The target is a YlbF family regulator from Oscillospiraceae, and the binder is a nanobody.

Target sequence (possibly one domain of the protein): MADLMEMAKQLGKELQKDERYLAFQKATLDNDNDTELQTLIADFNQKRLDLSNAEDSGEEDTDRLAALNDSVQETYSKIMSRQSMIDYQAARARFEQLLDGINRVIAMSAAGQDPDSYDPNAIAGGCSGNCSGCAGCC

Starting nanobody, numbered sequentially along the chain: DVQLVESGGGLVQPGGSLRLSCAASESILGLSSMAWYRQGPGEQRELVAVIGPFGRTTYADSVKGRFTISRDNAKNMVYLLMSNLRPEDTAVYYCNRLFGIPWGQGTQVTVSS

Both the structures and the binding outcomes described here were computed from predicted interfaces; nothing was measured.

## Step 1: Leu31Ala/Arg97Glu

The starting nanobody was the first reference. Its Leu31, in CDR1, lay against the target's Phe24, Arg92, Phe95, Glu96 and Leu99. Arg97, in CDR3, had no steady contact with the target. One substitution cut a greasy side chain down to a methyl group, and the other reversed a charge.

Together they were predicted to impair binding severely, so the reference stayed as it was. The model could not place the variant with confidence, which leaves no new contacts to read. A likely reason is that alanine is too small to replace leucine's hydrophobic contact, though the charge reversal may have contributed.

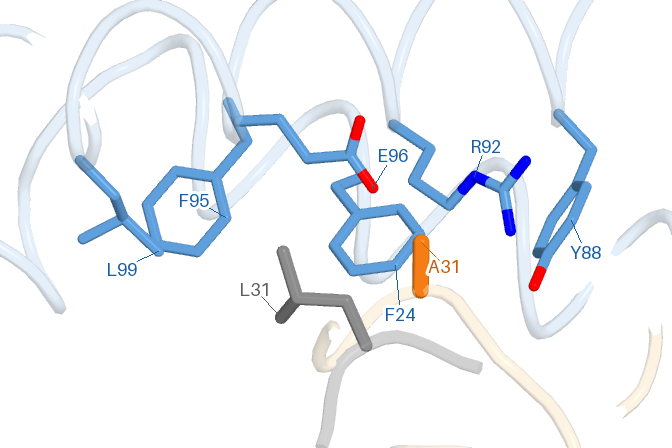
Leu31Ala, with the old side chain in gray, the new one in orange and target residues including Phe24, Arg92, Phe95 and Leu99 in blue. Throughout, dashed lines are the polar contacts of just the one model drawn; the text counts only contacts that most of the models share.

## Step 2: Arg56Lys/Gly100Asp

Arg56, in CDR2, rested against the target's Asp32. Gly100, in CDR3, hydrogen-bonded through its backbone to the target's Arg48. The first substitution kept a positive charge, while the second added a negative one.

The pair was predicted to leave binding about unchanged, and the reference was kept. Lys56 still lay against the target's Asp32, and Asp100 kept the backbone bond to Arg48. Elsewhere, the binder's Arg45 gained a salt bridge with the target's Asp56, and Trp103 gained contacts with Leu49 and Ser52. Why these additions brought no predicted benefit is not clear from the contacts. The unchanged outcome does fit the survival of both original interactions.

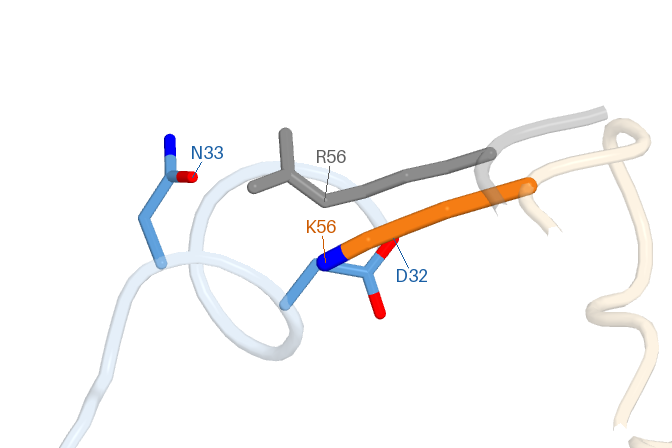
Arg56Lys beside the target's Asp32 and Asn33.

## Step 3: Leu31Phe/Ser33Gln

This step returned to Leu31 and its neighbours on the target: Phe24, Arg92, Phe95, Glu96 and Leu99. Phenylalanine is also hydrophobic, but larger and aromatic. Ser33, also in CDR1, only grazed the target's Tyr88, and glutamine gave it a longer polar side chain.

The pair was predicted to diminish binding, so the reference did not change. Phe31 made no steady contact with the target, and Gln33 came only marginally near Gln38 and Ile41. Being hydrophobic was apparently not enough at position 31; the bulkier ring may fit poorly where leucine had sat. The glutamine's share of the loss cannot be separated.

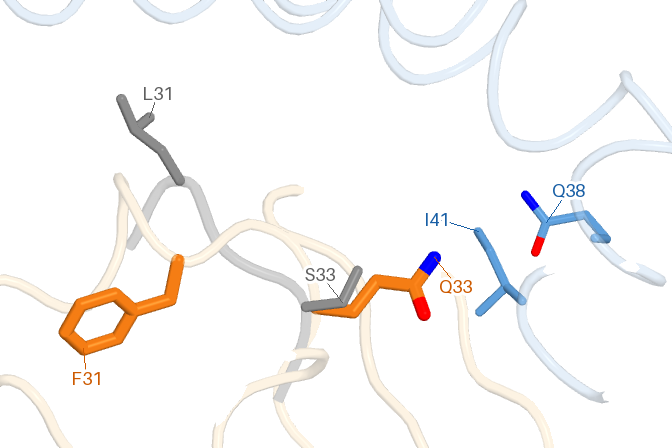
Leu31Phe/Ser33Gln, with the earlier binder laid onto the new pose, near the target's Gln38 and Ile41.

## Step 4: Leu31Lys/Ser32Trp

Leu31 was replaced again, this time by a long, positively charged side chain. Its neighbour Ser32 had made only slight contact with the target's Arg92, and tryptophan put a large aromatic group there.

The combination was predicted to impair binding, and the reference stood. No trustworthy placement emerged, so the fate of either new side chain is unknown. One plausible factor is that lysine brought a charge to a spot where leucine had touched two phenylalanines and a leucine, as well as the target's own positively charged Arg92.

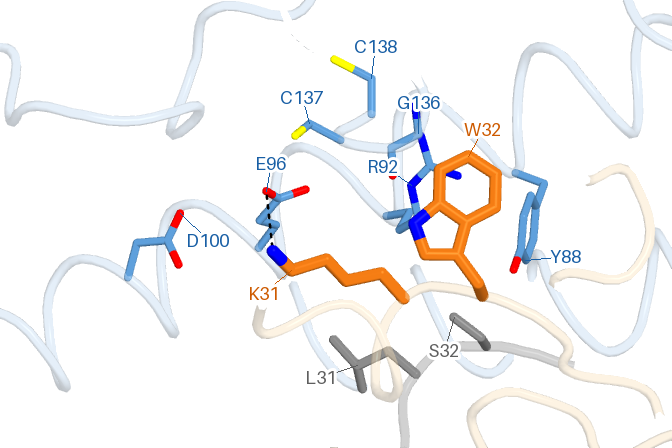
Leu31Lys/Ser32Trp, drawn with target residues including Tyr88, Arg92 and Glu96.

## Step 5: Phe99Asn/Ile101Leu

Phe99, in CDR3, packed among the target's Ile41, Phe44, Ile79 and Met85. Ile101, two positions along, made only faint contact with Arg48. The substitutions put a polar amide at the first site and exchanged one aliphatic side chain for another at the second.

Binding was predicted to diminish sharply, and the reference was retained. Again the model gave no dependable pose. Asparagine is a poor match for a hydrophobic cluster, which probably accounts for much of the loss, although Ile101Leu was not tested separately.

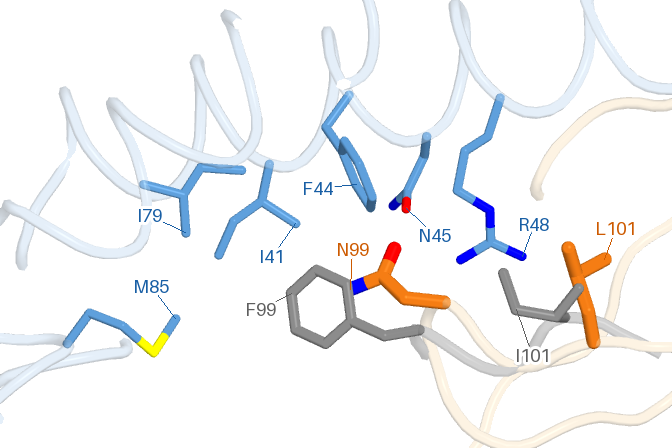
Phe99Asn/Ile101Leu, with the target's Ile41, Phe44, Ile79 and Met85 among the residues drawn.

## Step 6: Pro53Ile/Phe99Leu

Pro53, in CDR2, sat against the target's Phe24 and Thr28. Phe99 still occupied its cluster of Ile41, Phe44, Ile79 and Met85. Both substitutions kept hydrophobic character, and the second gave up an aromatic ring for a smaller aliphatic group.

The predicted binding was essentially level with the reference, which was not replaced. Ile53 kept Phe24 but traded Thr28 for the target's Tyr88. Leu99 held Ile41, Phe44 and Ile79, losing only Met85. The binder's Arg45 also gained a salt bridge with the target's Asp56. Retaining most of the hydrophobic contact may explain why the pair was tolerated.

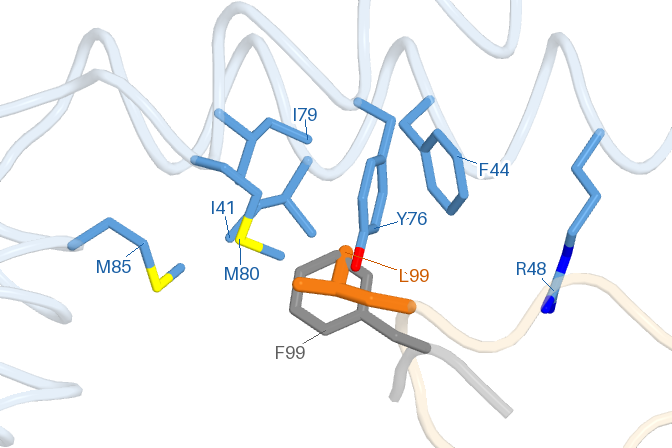
Phe99Leu beside target residues including Ile41, Phe44, Ile79 and Met85.

## Step 7: Gly100Gln/Ile101Gln

The reference still had Gly100, with its backbone hydrogen bond to the target's Arg48, and Ile101, which barely met that same arginine. Both became glutamine, a longer, uncharged polar residue.

Binding was predicted to be much the same, and the reference was left in place. Gln100 preserved the backbone bond, while Gln101 settled more firmly against Arg48. The bond at position 100 does not depend on the side chain, which may be why substitution there was tolerated.

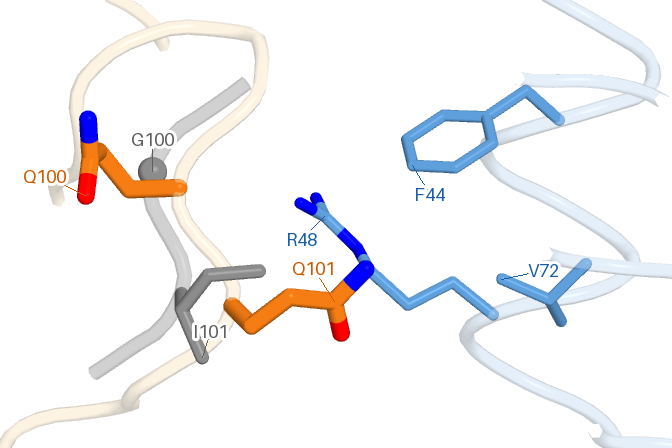
Gly100Gln/Ile101Gln with the target's Phe44, Arg48 and Val72.

## Step 8: Phe99Leu/Pro102Ala

Phe99Leu came up again, now with a different partner. Phe99 touched the target's Ile41, Phe44, Ile79 and Met85, whereas Pro102, near the end of CDR3, had no steady contact.

This pair was predicted to improve binding and became the new reference. Leu99 again kept Ile41, Phe44 and Ile79 but not Met85, and Ala102 still touched nothing steadily. In the framework, Tyr37 now lay against the target's Asn45, and Gln39 hydrogen-bonded to Asn53. Those framework contacts may have helped. Since Phe99Leu with Pro53Ile had brought no gain, the benefit cannot be assigned to the leucine alone.

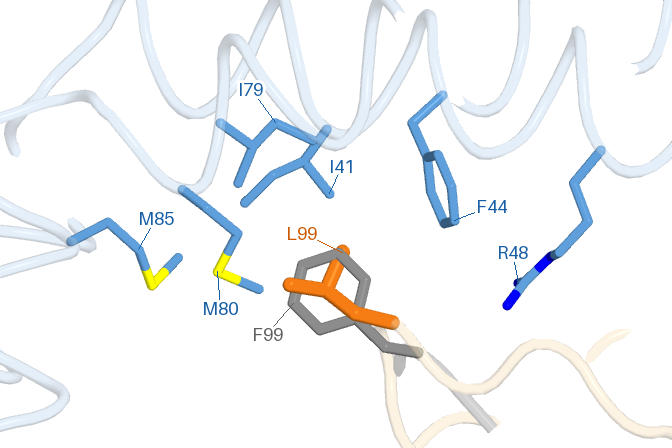
Phe99Leu, with the target's Ile41, Phe44, Ile79 and Met85 among the residues drawn.

## Step 9: Arg56Phe/Arg97Gly

In the updated reference, Arg56 both lay against the target's Asp32 and formed a salt bridge with it. Arg97 only skirted the target's Arg48. The substitutions removed both positive charges, leaving an aromatic ring at 56 and no side chain at 97.

The result was predicted to impair binding greatly, and the reference was unchanged. No confident pose was available for comparison. Phenylalanine cannot form a salt bridge with an aspartate, so losing that charge pairing is a reasonable suspect, but the glycine may also have mattered.

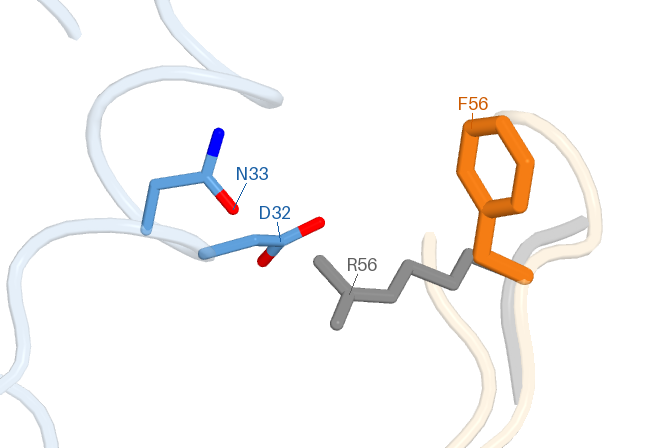
Arg56Phe, laid onto the earlier design's pose, near the target's Asp32 and Asn33.

## Step 10: Ser32Asp/Ile101Phe

Ser32, in CDR1, hydrogen-bonded to the target's Arg92. Ile101, in CDR3, had only light contact with Phe44 and Arg48. The substitutions introduced a negative charge at the first position and an aromatic ring at the second.

Together they were predicted to boost binding, and the variant became the reference. The binder's Asp32 formed a salt bridge with the target's Arg92, and Phe101 packed against Phe44, Val72 and Tyr76. Leu31 also gained a backbone hydrogen bond to Arg92. Opposite charges at one site and added hydrophobic contact at the other both suit their surroundings, but the pair does not show how much each contributed.

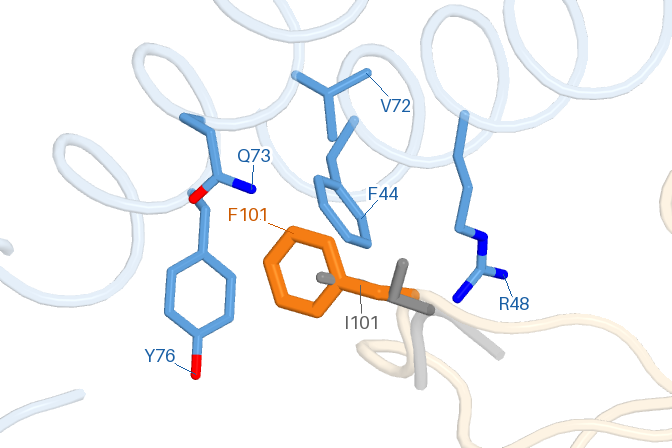
Ile101Phe beside target residues including Phe44, Val72 and Tyr76.

## Step 11: Leu31Arg/Leu99Phe

Leu31 packed against the target's Phe24, Arg92, Phe95, Glu96 and Leu99, with backbone hydrogen bonds to Tyr88 and Arg92. Leu99 sat against Ile41, Phe44 and Ile79. The first substitution added a positive charge; the second restored the starting design's phenylalanine.

Binding was predicted to fall steeply, so the reference was kept. Arg31 formed a salt bridge with the target's Glu96 but kept packing only on Glu96 and Leu99. Phe99 actually gained Met80 and Met85. Meanwhile, the binder's Arg97 came close to the like-charged Arg92, and framework hydrogen bonds from Gln39 and Arg45 disappeared. The new salt bridge probably did not repay the lost hydrophobic contact around position 31.

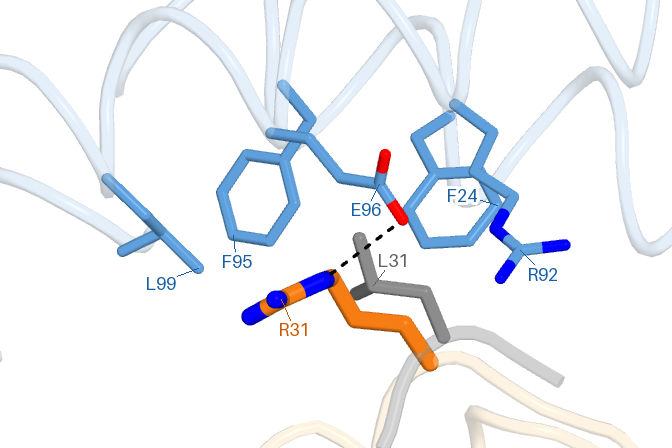
Leu31Arg with the target's Phe24, Arg92, Phe95, Glu96 and Leu99.

## Step 12: Asp32Glu/Leu98Phe

The binder's Asp32 held its salt bridge with the target's Arg92, and Leu98, in CDR3, packed against Ile41. Glutamate kept the charge on a longer side chain, while phenylalanine enlarged the hydrophobic group.

The pair was predicted to diminish binding, leaving the reference in force. Yet Glu32 retained the salt bridge, and Phe98 touched both Ile41 and Asn45 while gaining a backbone hydrogen bond to Arg48. What vanished were Leu31's backbone bond to Arg92 and Tyr37's hydrogen bond to Asn45. Those losses may have mattered, but the contacts do not settle the question.

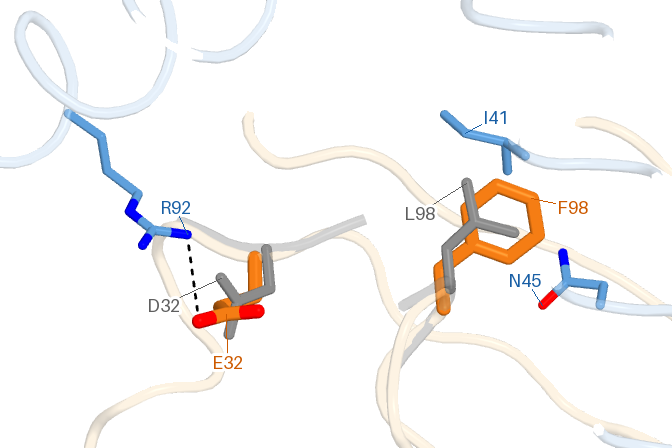
Asp32Glu/Leu98Phe with the target's Ile41, Asn45 and Arg92.

## Step 13: Pro53Val/Asn96Ser

Pro53 still rested on the target's Phe24 and Thr28. Asn96, at the start of CDR3, barely reached Arg48. Valine offered a small aliphatic side chain in CDR2, and serine a shorter polar one in CDR3.

This combination was predicted to improve binding, and it became the reference. Val53 kept Phe24 but let go of Thr28, while Ser96 formed a hydrogen bond with Arg48. Leu98 and Ala102 added backbone hydrogen bonds to Asn45 and Arg48, respectively. Against that, Leu31 lost its contact with Leu99, and Gln39 its bond to Asn53. The extra polar contacts around Arg48 may have outweighed those losses, but the two substitutions were not separated.

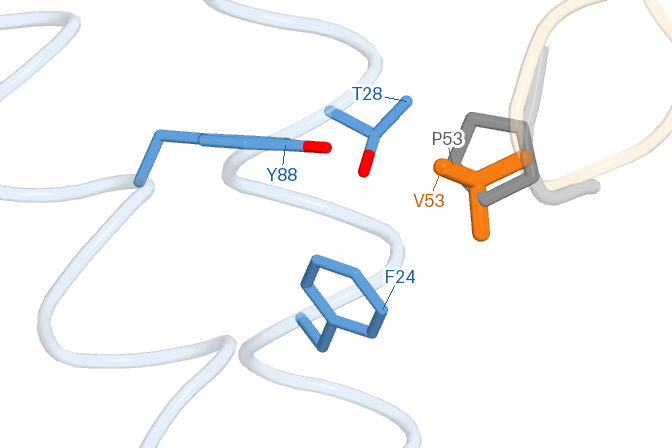
Pro53Val near the target's Phe24, Thr28 and Tyr88.

## Step 14: Leu31Lys/Leu99Gln

Leu31 now packed against the target's Phe24, Arg92, Phe95 and Glu96 and hydrogen-bonded to Arg92 through its backbone. Leu99 remained among Ile41, Phe44 and Ile79. Both hydrophobic side chains were replaced, one by a charged residue and one by a polar residue.

Binding was predicted to be impaired badly, and the reference held. Lys31 made a salt bridge with Glu96 but lost both phenylalanines. Gln99 touched its surroundings only weakly, and Arg45 and Trp103 lost contacts with Ser52. Polar groups probably paired poorly with these hydrophobic surfaces, though the share of each substitution is unknown.

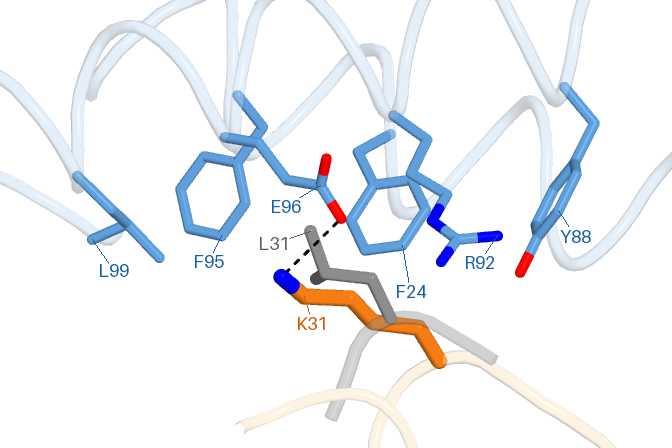
Leu31Lys with target residues including Phe24, Arg92, Phe95 and Glu96.

## Step 15: Phe54Ile/Arg56Ile

Phe54, in CDR2, packed against the target's Tyr21, Phe24, Gln25 and Thr28. Nearby, Arg56 formed its salt bridge with the target's Asp32. Isoleucine replaced both, removing an aromatic ring and a positive charge.

The double substitution was predicted to impair binding, and the reference was not replaced. Ile54 made only weak contact with Gln25, Thr28 and Asp32, and Ile56 merely brushed Asp32. Losing broad aromatic contact and a charge pairing together offers a plausible explanation, without showing which counted more.

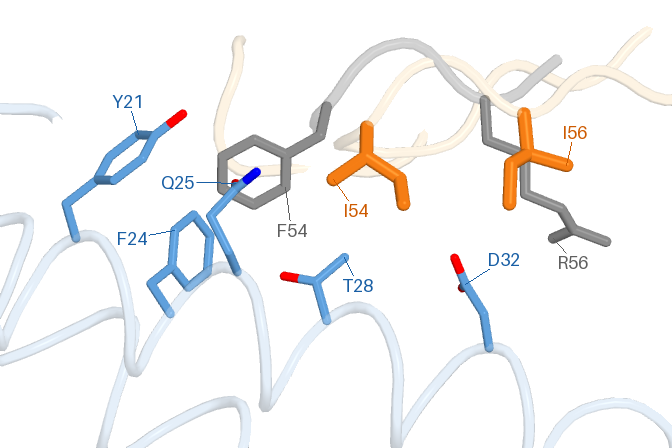
Phe54Ile/Arg56Ile beside the target's Tyr21, Phe24, Gln25, Thr28 and Asp32.

## Step 16: Asp32Asn/Phe101Ile

The binder's Asp32 was still paired with the target's Arg92, and Phe101 packed against Phe44, Val72, Gln73 and Tyr76. Asparagine removed the negative charge, and isoleucine restored the earlier aliphatic residue at 101.

Together they were predicted to diminish binding, so the reference stayed. Asn32 kept a hydrogen bond to Arg92 but no salt bridge. Ile101 lost the packing and gained a backbone hydrogen bond to Arg48, while Arg97 lost its own. The weaker charge interaction and reduced hydrophobic contact both fit the outcome.

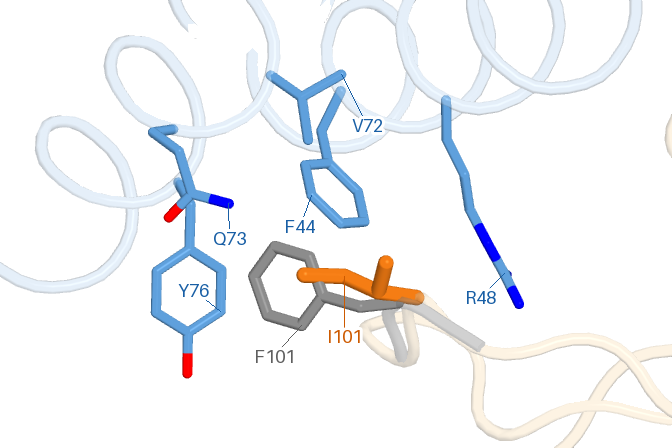
Phe101Ile with the target's Phe44, Arg48, Val72, Gln73 and Tyr76.

## The design that remained

The best design overall was the one from step 13. It differs from the start by Ser32Asp, Pro53Val, Asn96Ser, Phe99Leu, Ile101Phe and Pro102Ala, and its predicted binding was far better than the starting nanobody's.

Final nanobody: DVQLVESGGGLVQPGGSLRLSCAASESILGLDSMAWYRQGPGEQRELVAVIGVFGRTTYADSVKGRFTISRDNAKNMVYLLMSNLRPEDTAVYYCSRLLGFAWGQGTQVTVSS

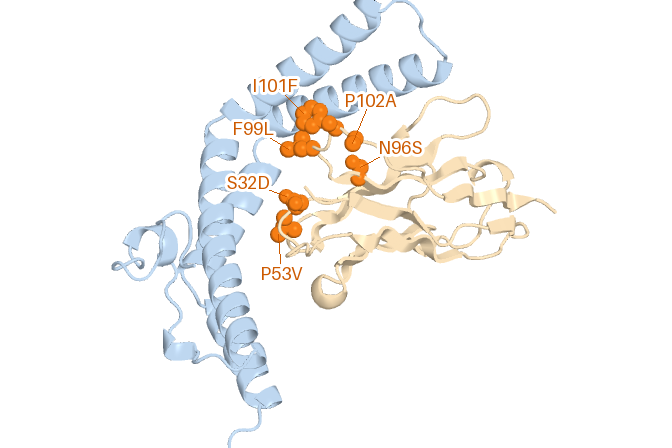
The whole final complex, with the target in pale blue, the binder in pale orange and the side chains changed from the start as orange spheres.

## What this target wants from a binder

The predictions favor a hydrophobic interface edged with well-placed charges. At position 31 they favor leucine, which reaches the target's Phe24 and Phe95; every pair that replaced it, whether with alanine, phenylalanine, lysine or arginine, fared worse. Position 99 also calls for a hydrophobic side chain against Ile41, Phe44 and Ile79. Leucine served well there, while both pairs carrying a polar residue fell far behind. Phenylalanine at 101 appears to extend this surface toward Val72 and Tyr76, and Phe54 covers Tyr21 and Phe24.

Among the charges, aspartate at binder position 32 suits the target's Arg92, and a positive residue at 56 suits the target's Asp32. Lysine was tolerated at 56, whereas the pairs that put phenylalanine or isoleucine there did worse. Position 53 accepts small hydrophobic residues. Backbone hydrogen bonds to Arg48 help hold CDR3, and position 100 tolerated changes of side chain.

The predictions advise against placing polar or charged groups at 31 or 99, even when a new salt bridge appears, and against giving up the charges at 32 and 56. Most of these lessons come from paired substitutions, so the contribution of any single residue remains an inference.